Biochemist: The target is an HMA domain-containing protein from Bacteroidota: MIEVFRTNIDTVKEAAVMAGKLAEKLPGSRINFDLEDCDRVLRVEAAFVCPEEVRGLLLASGYHCERLD

The starting antibody Fv, numbered sequentially along each chain, is: VH: QVQLKESGPGLVAPSQSLSITCTVSGLSLTEVSLNWVRQPPGKGLEWLGMIKGDGKLRYNSTLKSRLSISKDNSKSQIFLKMNSLQTIDDARYYCVRLSNSGEDETYWGQGTLVTVSA VL: QAVVTQESALTTSPGETVTLTCRSSTGAVTVFRVVNWVQEKPDHLFTGLIGASNYRLPGVPARFSGSLIGDKAALTITGAQTEDEAIYFCALGISSQYVFGGGTKLTVL

Computed backbone of the complex, before any changes:
Amino acid sequence: MIEVFRTNIDTVKEAAVMAGKLAEKLPGSRINFDLEDCDRVLRVEAAFVCPEEVRGLLLASGYHCERLD
Amino acid sequence: QVQLKESGPGLVAPSQSLSITCTVSGLSLTEVSLNWVRQPPGKGLEWLGMIKGDGKLRYNSTLKSRLSISKDNSKSQIFLKMNSLQTIDDARYYCVRLSNSGEDETYWGQGTLVTVSA
Amino acid sequence: QAVVTQESALTTSPGETVTLTCRSSTGAVTVFRVVNWVQEKPDHLFTGLIGASNYRLPGVPARFSGSLIGDKAALTITGAQTEDEAIYFCALGISSQYVFGGGTKLTVL
């Protein structure tokens, strides 16, 4: 299952920190940020992905995301 | 020092193809995205498309059927091909680094003028 | 296709504060939208001013700042100078593409 989100992540450093937090909270997931996309895209691949859980984890770190279709 | 330099044909016959090369120095093409932008005479700017560091592409949806963007990382060059040119495609064509995330710097080439003449 | 709208022309005086706006037809400009501000001077000299997250690019005078005002992106010049007379474009990141506004001709008298 793959879920894709637009974000407001600012820098490669912030993306790396956030990817680490997401991987810790979502075991078995693959986390990728693409900051060369103007939507600052987050891709989450796992057996199951809850979009609201992903949103909550980003918000707890001060970031916003929206699911892309 | 970053430089983006466009090289194109100048004149193109109607219904023919346009090919433009952007030679890049001071940036790694595997790490950054670059954009093609044009400005018709006396008009504003139009974004044509981009190529990402990993080679993924995005195109202006209204022009996508006529556009092809590619690159050669070893030569530090990106390429624009546009098919079926008409006089409405008269413009100065630019190779551009736009900002996608915080602390990204931007860079503009000098542009290359393309005229479609009958 | 999204349309990005800017004031066609604005006039200011040296020392005044002027604000240029950038509006999207697809809705409010939010924190998700990457905004680039670019200055054009003769002959076809383009210089980036403000990038994503309102980052002021190196070498750009501190009088230039980017922000969100209401549902629009904004470029504010605090204490305009005669050399700021130029055309100003915004580019909005929309659906993984960029859309440029029509440009604002700023006159400084």

Structural biologist: Every structure and outcome here is computed, with each effect judged by how a prediction model scores the interface and nothing measured in a lab.

Biochemist: What does light-chain S96N, in CDR-L3, do?

Structural biologist: It is predicted to impair binding. Ser96 hydrogen-bonds to the target's Asp37 and Asp39, and with asparagine the model cannot place the antibody reliably. A short hydroxyl may fit against these acids where a longer amide cannot. Serine stays.

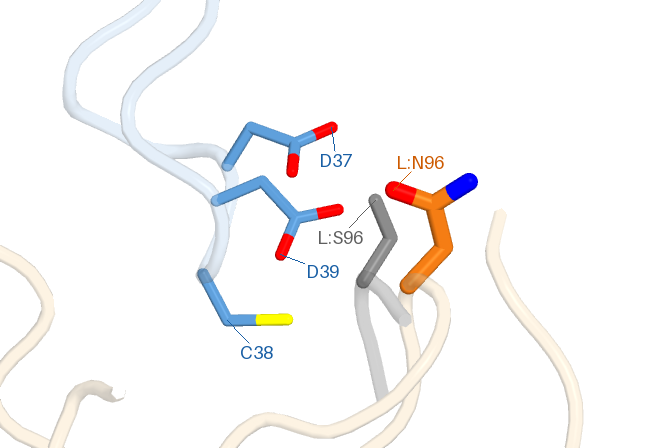
Light-chain S96N is shown near Asp37, Cys38 and Asp39, with the old side chain gray, the new one orange and target residues blue. Throughout, dashed lines are the polar contacts of just the one model drawn; the description keeps to bonds found in a majority of the models.

Biochemist: And heavy-chain S33F, in CDR-H1?

Structural biologist: That mutant is superior by the score and becomes the working design. Serine's hydrogen bonds to target Glu36 give way to a ring lying against that residue. Heavy-chain Arg97 loses its salt bridge to Glu36, but heavy-chain Gly53 gains a backbone hydrogen bond to it, and heavy-chain Asn100 trades packing on it for bonds to the target backbone at Leu35 and Glu36. The ring may reseat this loop more favorably.

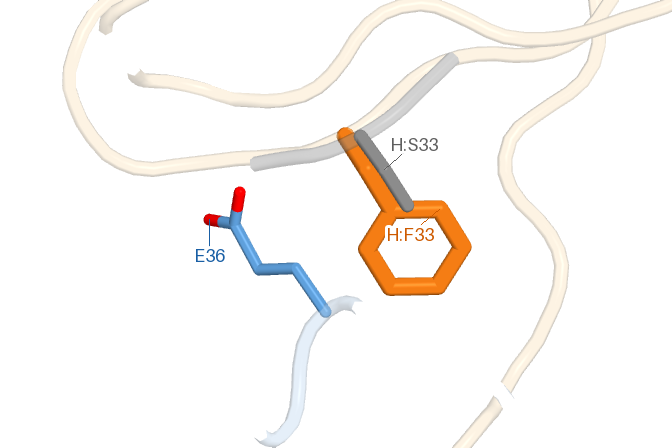
Heavy-chain S33F is shown beside target Glu36.

Biochemist: What about light-chain S95N, in CDR-L3?

Structural biologist: It is predicted to improve binding, so it is kept. Serine only grazes target Asp39, whereas asparagine hydrogen-bonds to target Arg6. Its extra reach, and an amide oxygen suited to arginine, probably give an underused position a partner.

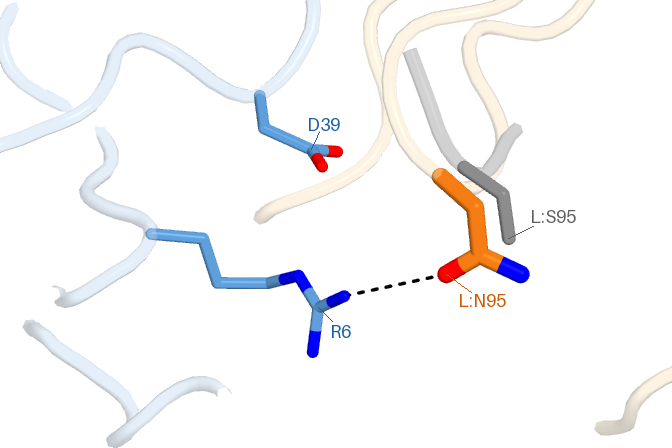
Light-chain S95N is shown with target Arg6 and Asp39.

Biochemist: How does light-chain F32L, in CDR-L1, fare?

Structural biologist: The score rates it superior, and it joins the working design. Phenylalanine rests on the target's Arg6, Thr7, His64, Cys65 and Glu66. Leucine covers much the same patch, exchanging Glu66 for Asn8, and light-chain Val31 now settles against His64. A smaller, more flexible hydrophobic group seems to let the loop sit closer.

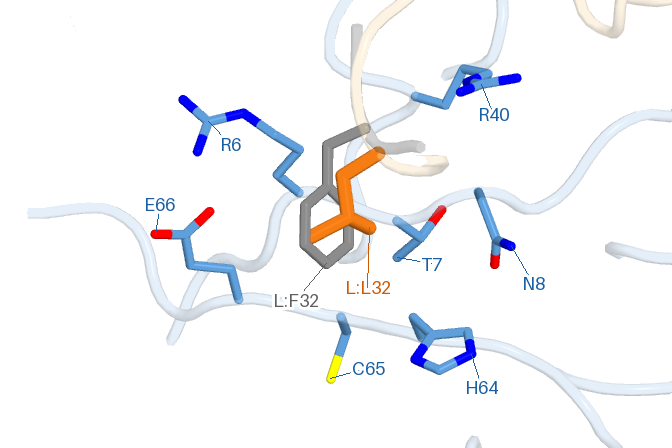
Light-chain F32L is shown against target Arg6, Thr7, Asn8, His64, Cys65 and Glu66.

Biochemist: And light-chain L32V, at the same spot?

Structural biologist: Valine is far inferior by the score, so leucine remains. No dependable complex emerges. Leucine and phenylalanine both reach the target surface around Thr7 and His64, and valine, shorter and branched near the backbone, probably cannot.

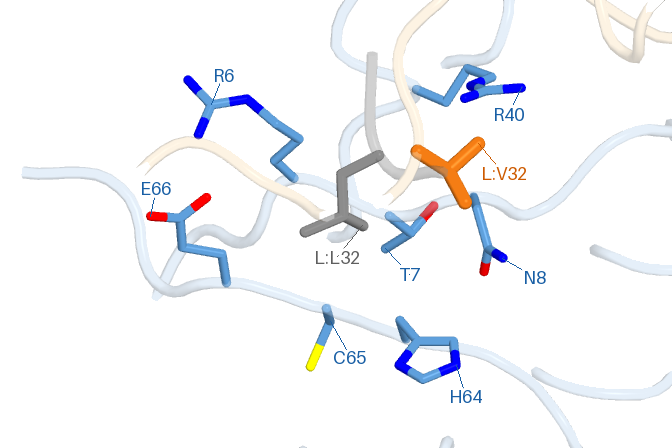
Light-chain L32V is overlaid on the earlier pose near target Arg6, Thr7, His64 and Cys65.

Biochemist: What happens with heavy-chain F33V/N100F plus light-chain Y98D?

Structural biologist: Together they are predicted to impair binding severely, and all are dropped. The swaps remove the ring on target Glu36, the CDR-H3 amide bonded to the target backbone from Leu35 to Asp37, and the CDR-L3 tyrosine on target Cys38. The docking becomes uncertain. A new aspartate beside this acidic loop could be repelled, but no single swap can be blamed.

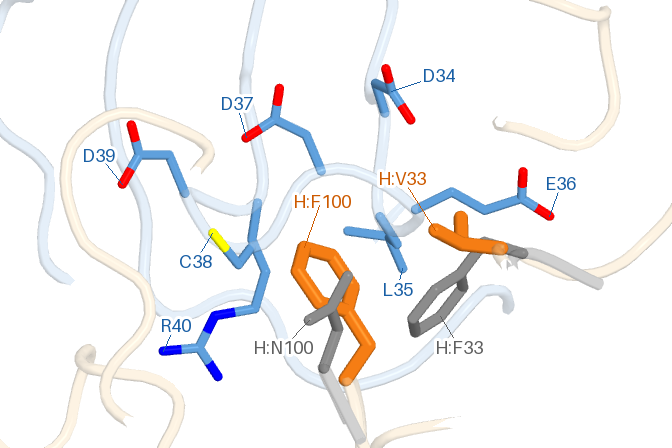
Heavy-chain F33V/N100F is overlaid on the earlier pose along target residues Asp34 to Arg40.

Biochemist: How about heavy-chain K52T, in CDR-H2?

Structural biologist: By the score it is greatly inferior, and lysine stays. Lys52 forms salt bridges with target Asp34 and Asp37 while lying along Glu36 and Asp37. Threonine has neither the charge nor the length for that, which likely explains why the model finds no convincing arrangement.

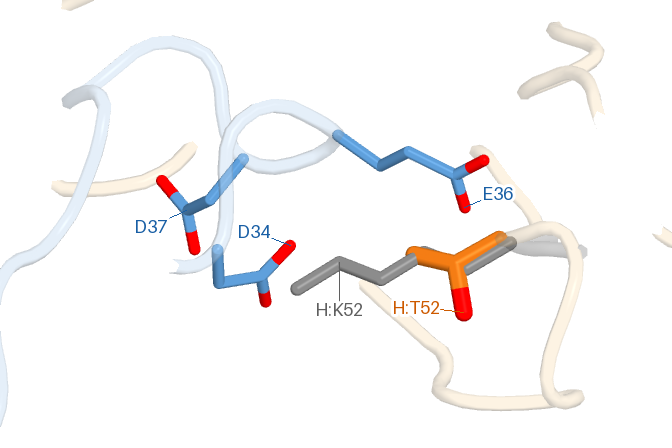
Heavy-chain K52T is overlaid on the earlier pose beside target Asp34, Glu36 and Asp37.

Biochemist: And heavy-chain G53K with light-chain V34Y/I94F?

Structural biologist: This mutant is far inferior by the score and is set aside. In the working design, Gly53 bonds through its backbone to target Glu36, Val34 nestles against target Cys38 and Arg40, and Ile94 just brushes Cys38. With all of them enlarged, no trustworthy pose remains. Crowding is plausible, though where is unresolved.

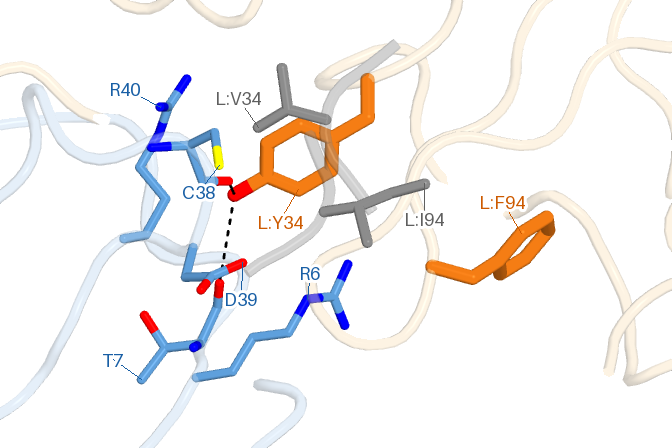
Light-chain V34Y/I94F is shown near target Arg6, Cys38, Asp39 and Arg40.

Biochemist: What does light-chain S53G do in CDR-L2?

Structural biologist: It is predicted to impair binding sharply, so serine is retained. The hydrogen bond to target Asp10 disappears with the hydroxyl, and glycine makes no lasting contact. Light-chain Val31 also loses its backbone bond to target Arg40, suggesting that this serine helps position the neighboring loop.

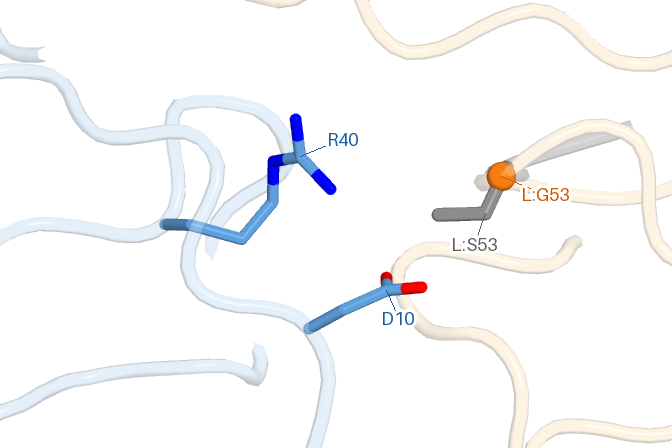
Light-chain S53G is shown with target Asp10 and Arg40.

Biochemist: And heavy-chain G102K, in CDR-H3?

Structural biologist: The prediction is improved binding, and the working design takes the lysine. The backbone hydrogen bond to target Asp10 survives, and the new side chain lies across Asp10 and Thr11. Positive charge may suit this acidic neighborhood, but no salt bridge appears, so added packing is the likelier explanation.

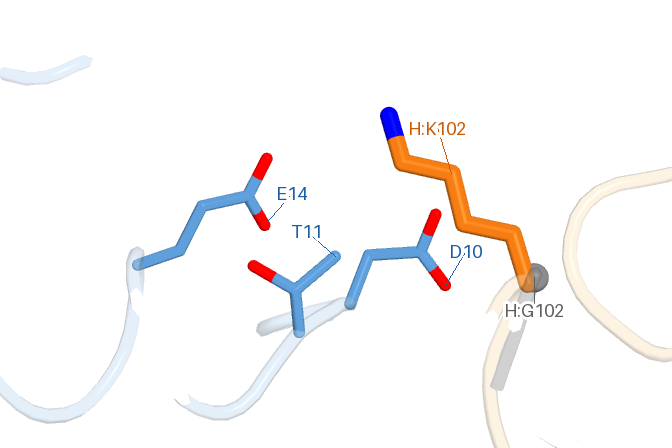
Heavy-chain G102K is shown near target Asp10, Thr11 and Glu14.

Biochemist: What about light-chain I94Y, in CDR-L3?

Structural biologist: It is about level by the score and is not adopted. Isoleucine hardly meets target Cys38, while tyrosine leans on target Arg6. Light-chain Asn95 gains a backbone bond to target Asp39, but heavy-chain Ser101 loses its bond to the target's Asp10 backbone. These may cancel.

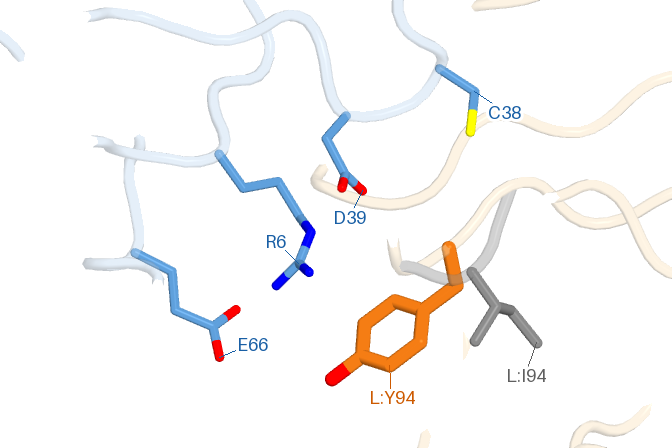
Light-chain I94Y is shown among target Arg6, Cys38, Asp39 and Glu66.

Biochemist: How does heavy-chain N100E, in CDR-H3, fare?

Structural biologist: A large impairment of binding is predicted, so asparagine stays. Asn100 hydrogen-bonds to the target backbone at Leu35, Glu36 and Asp37 and rests on Cys38. Glutamate is longer, cannot donate hydrogen bonds and brings negative charge to an acidic loop. Any of these could explain why the model no longer settles on a complex.

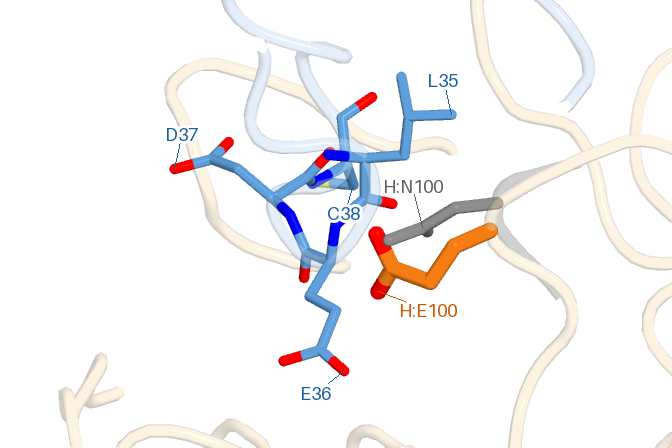
Heavy-chain N100E is overlaid on the earlier pose beside target Leu35, Glu36, Asp37 and Cys38.

Biochemist: And light-chain R33H, in CDR-L1?

Structural biologist: The score is essentially unchanged, as is the working design. Arginine sits near the like-charged target Arg6, whereas histidine only skims target Arg40. Light-chain Leu32 also slips off target Asn8, perhaps offsetting any relief from repulsion.

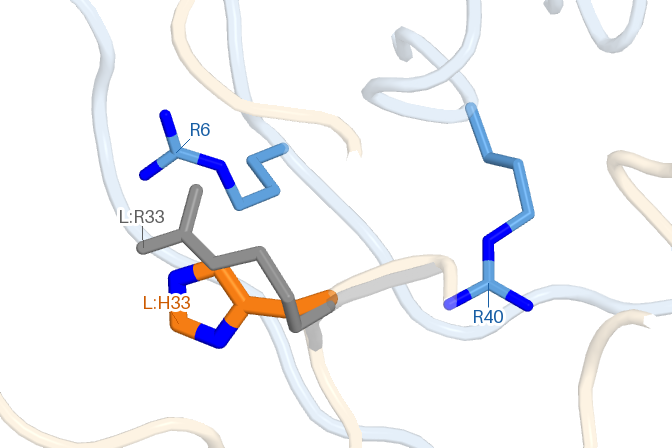
Light-chain R33H is shown with target Arg6 and Arg40.

Biochemist: What does heavy-chain N100R do?

Structural biologist: It is markedly inferior by the score and is discarded. Arginine bonds to the target backbone at Asp10 and Leu35 and packs against Leu35 and Glu36, but gives up asparagine's bonds to Glu36 and Asp37 and its contact with Cys38. Heavy-chain Lys102 gains a salt bridge to target Glu14, yet heavy-chain Asp54 ends up near the like-charged Glu36, and heavy-chain Ser101 and light-chain Val31 lose hydrogen bonds. Since either charge fares poorly, this site appears to need asparagine's compact fit.

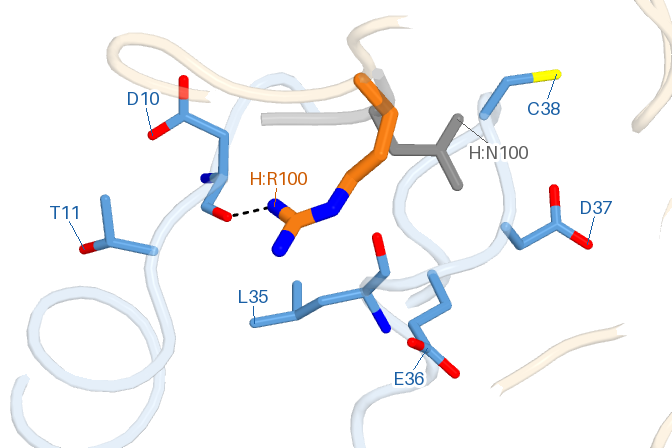
Heavy-chain N100R is shown near target Asp10 and residues Leu35 to Cys38.

Biochemist: And heavy-chain R58K, in CDR-H2?

Structural biologist: It comes out about equal by the score, and arginine is kept. Both residues form a salt bridge with target Asp37, so either positive group seems to serve.

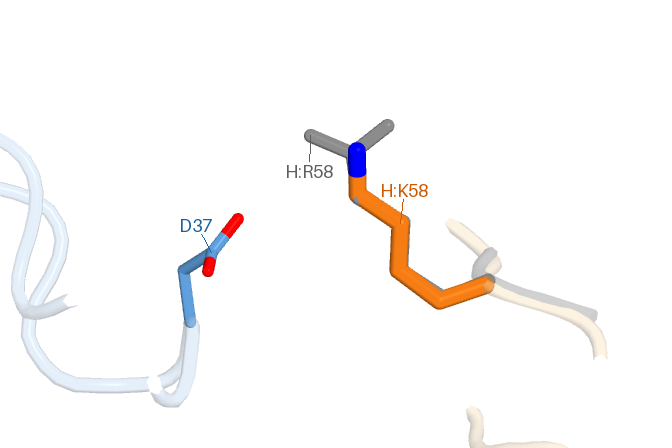
Heavy-chain R58K is shown beside target Asp37.

Biochemist: What about heavy-chain F33L/S101P with light-chain V31I?

Structural biologist: That combination is predicted to impair binding greatly and is not carried forward. Beforehand, Phe33 covers target Glu36, Ser101 bonds to the target's Asp10 backbone, and Val31 contacts target Arg40 and His64. Afterward, the antibody has no reliable placement. Proline could distort CDR-H3, but its effect cannot be separated from the others.

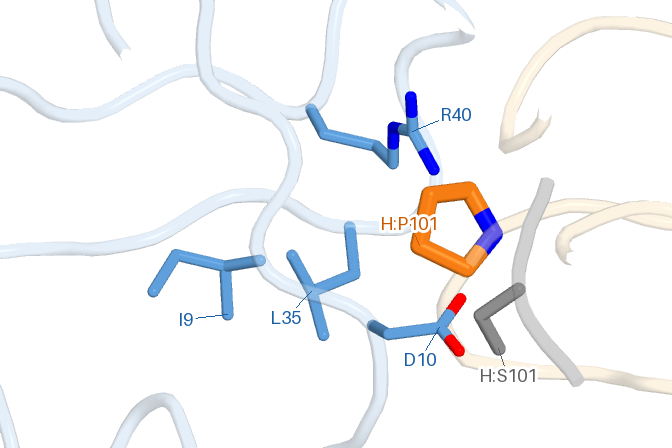
Heavy-chain S101P is overlaid on the earlier pose near target Ile9, Asp10, Leu35 and Arg40.

Biochemist: And heavy-chain S101Q, in CDR-H3?

Structural biologist: The score shows no real difference, so serine stays. Glutamine still packs against target Asp10 and adds Leu35, but both position 101 and heavy-chain Lys102 lose their hydrogen bonds to Asp10. The extra packing may just compensate.

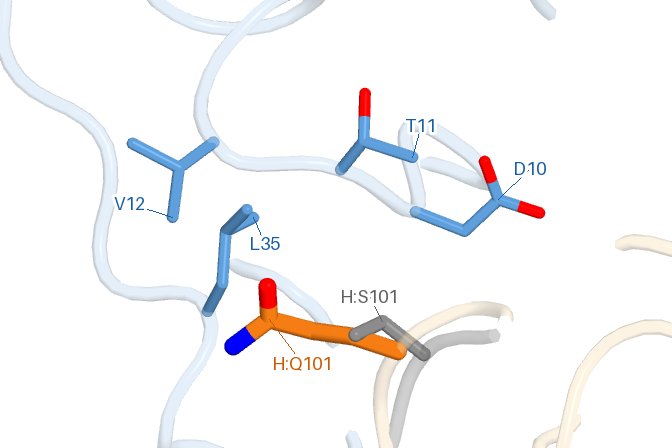
Heavy-chain S101Q is shown among target Asp10, Thr11, Val12 and Leu35.

Biochemist: How does heavy-chain S101T with light-chain R33H/I94Y fare?

Structural biologist: It is superior by the score and becomes the working design. Threonine gives up serine's hydrogen bond but packs against target Asp10 and Leu35, leaving the heavy-chain Lys102 backbone bond intact. His33 removes the positive charge near target Arg6, and Tyr94 now hydrogen-bonds to Arg6 and Glu66 as well as leaning on Arg6. Light-chain Leu32 shifts from target Asn8 to Glu66, and light-chain Asn95 gains a backbone bond to target Asp39. Each light-chain swap is neutral alone and threonine is never tried alone, so the credit belongs to the combination.

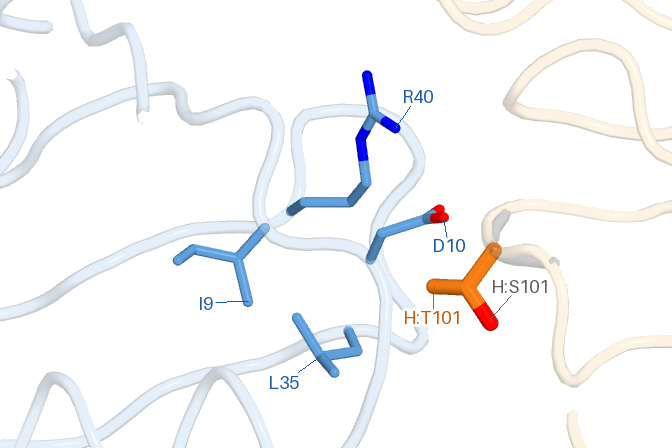
Heavy-chain S101T is shown near target Ile9, Asp10, Leu35 and Arg40.

Biochemist: Which design is best overall?

Structural biologist: That one, carrying heavy-chain S33F/S101T/G102K and light-chain F32L/R33H/I94Y/S95N. It is far superior to the start by the score, with a confidently predicted interface. Its sequence is: VH: QVQLKESGPGLVAPSQSLSITCTVSGLSLTEVFLNWVRQPPGKGLEWLGMIKGDGKLRYNSTLKSRLSISKDNSKSQIFLKMNSLQTIDDARYYCVRLSNTKEDETYWGQGTLVTVSA VL: QAVVTQESALTTSPGETVTLTCRSSTGAVTVLHVVNWVQEKPDHLFTGLIGASNYRLPGVPARFSGSLIGDKAALTITGAQTEDEAIYFCALGYNSQYVFGGGTKLTVL

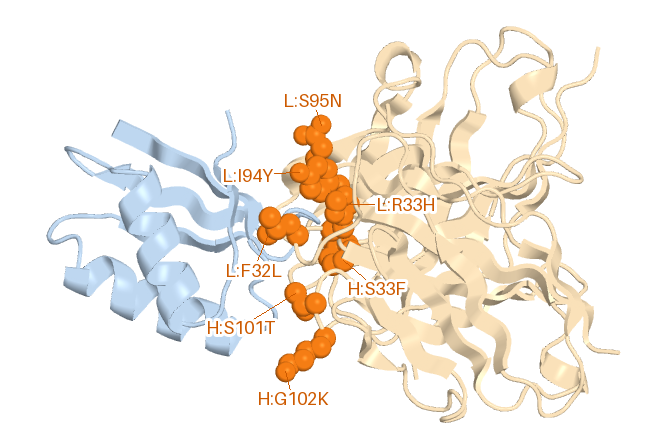
The whole final complex is shown with the target pale blue, the binder pale orange and the changed side chains as orange spheres.

Biochemist: So what does this target want from a binder?

Structural biologist: The predictions favor a close grip on its acidic stretch from Asp34 to Asp39. That means lysine at heavy-chain 52, either arginine or lysine at 58, an aromatic ring at 33 and compact asparagine at 100, along with a small hydroxyl at light-chain 96.

Around target Asp10 and Thr11, they favor serine at light-chain 53 and lysine at heavy-chain 102, while heavy-chain 101 accepts several uncharged polar residues. The target surface around Arg6, His64 and Glu66 suits leucine at light-chain 32 and asparagine at 95, with tyrosine at 94 helping, if at all, only in combination.

They disfavor a long, charged residue at heavy-chain 100, lengthening light-chain Ser96, shortening light-chain Leu32 to valine, and removing the heavy-chain Lys52 charge or the light-chain Ser53 hydroxyl.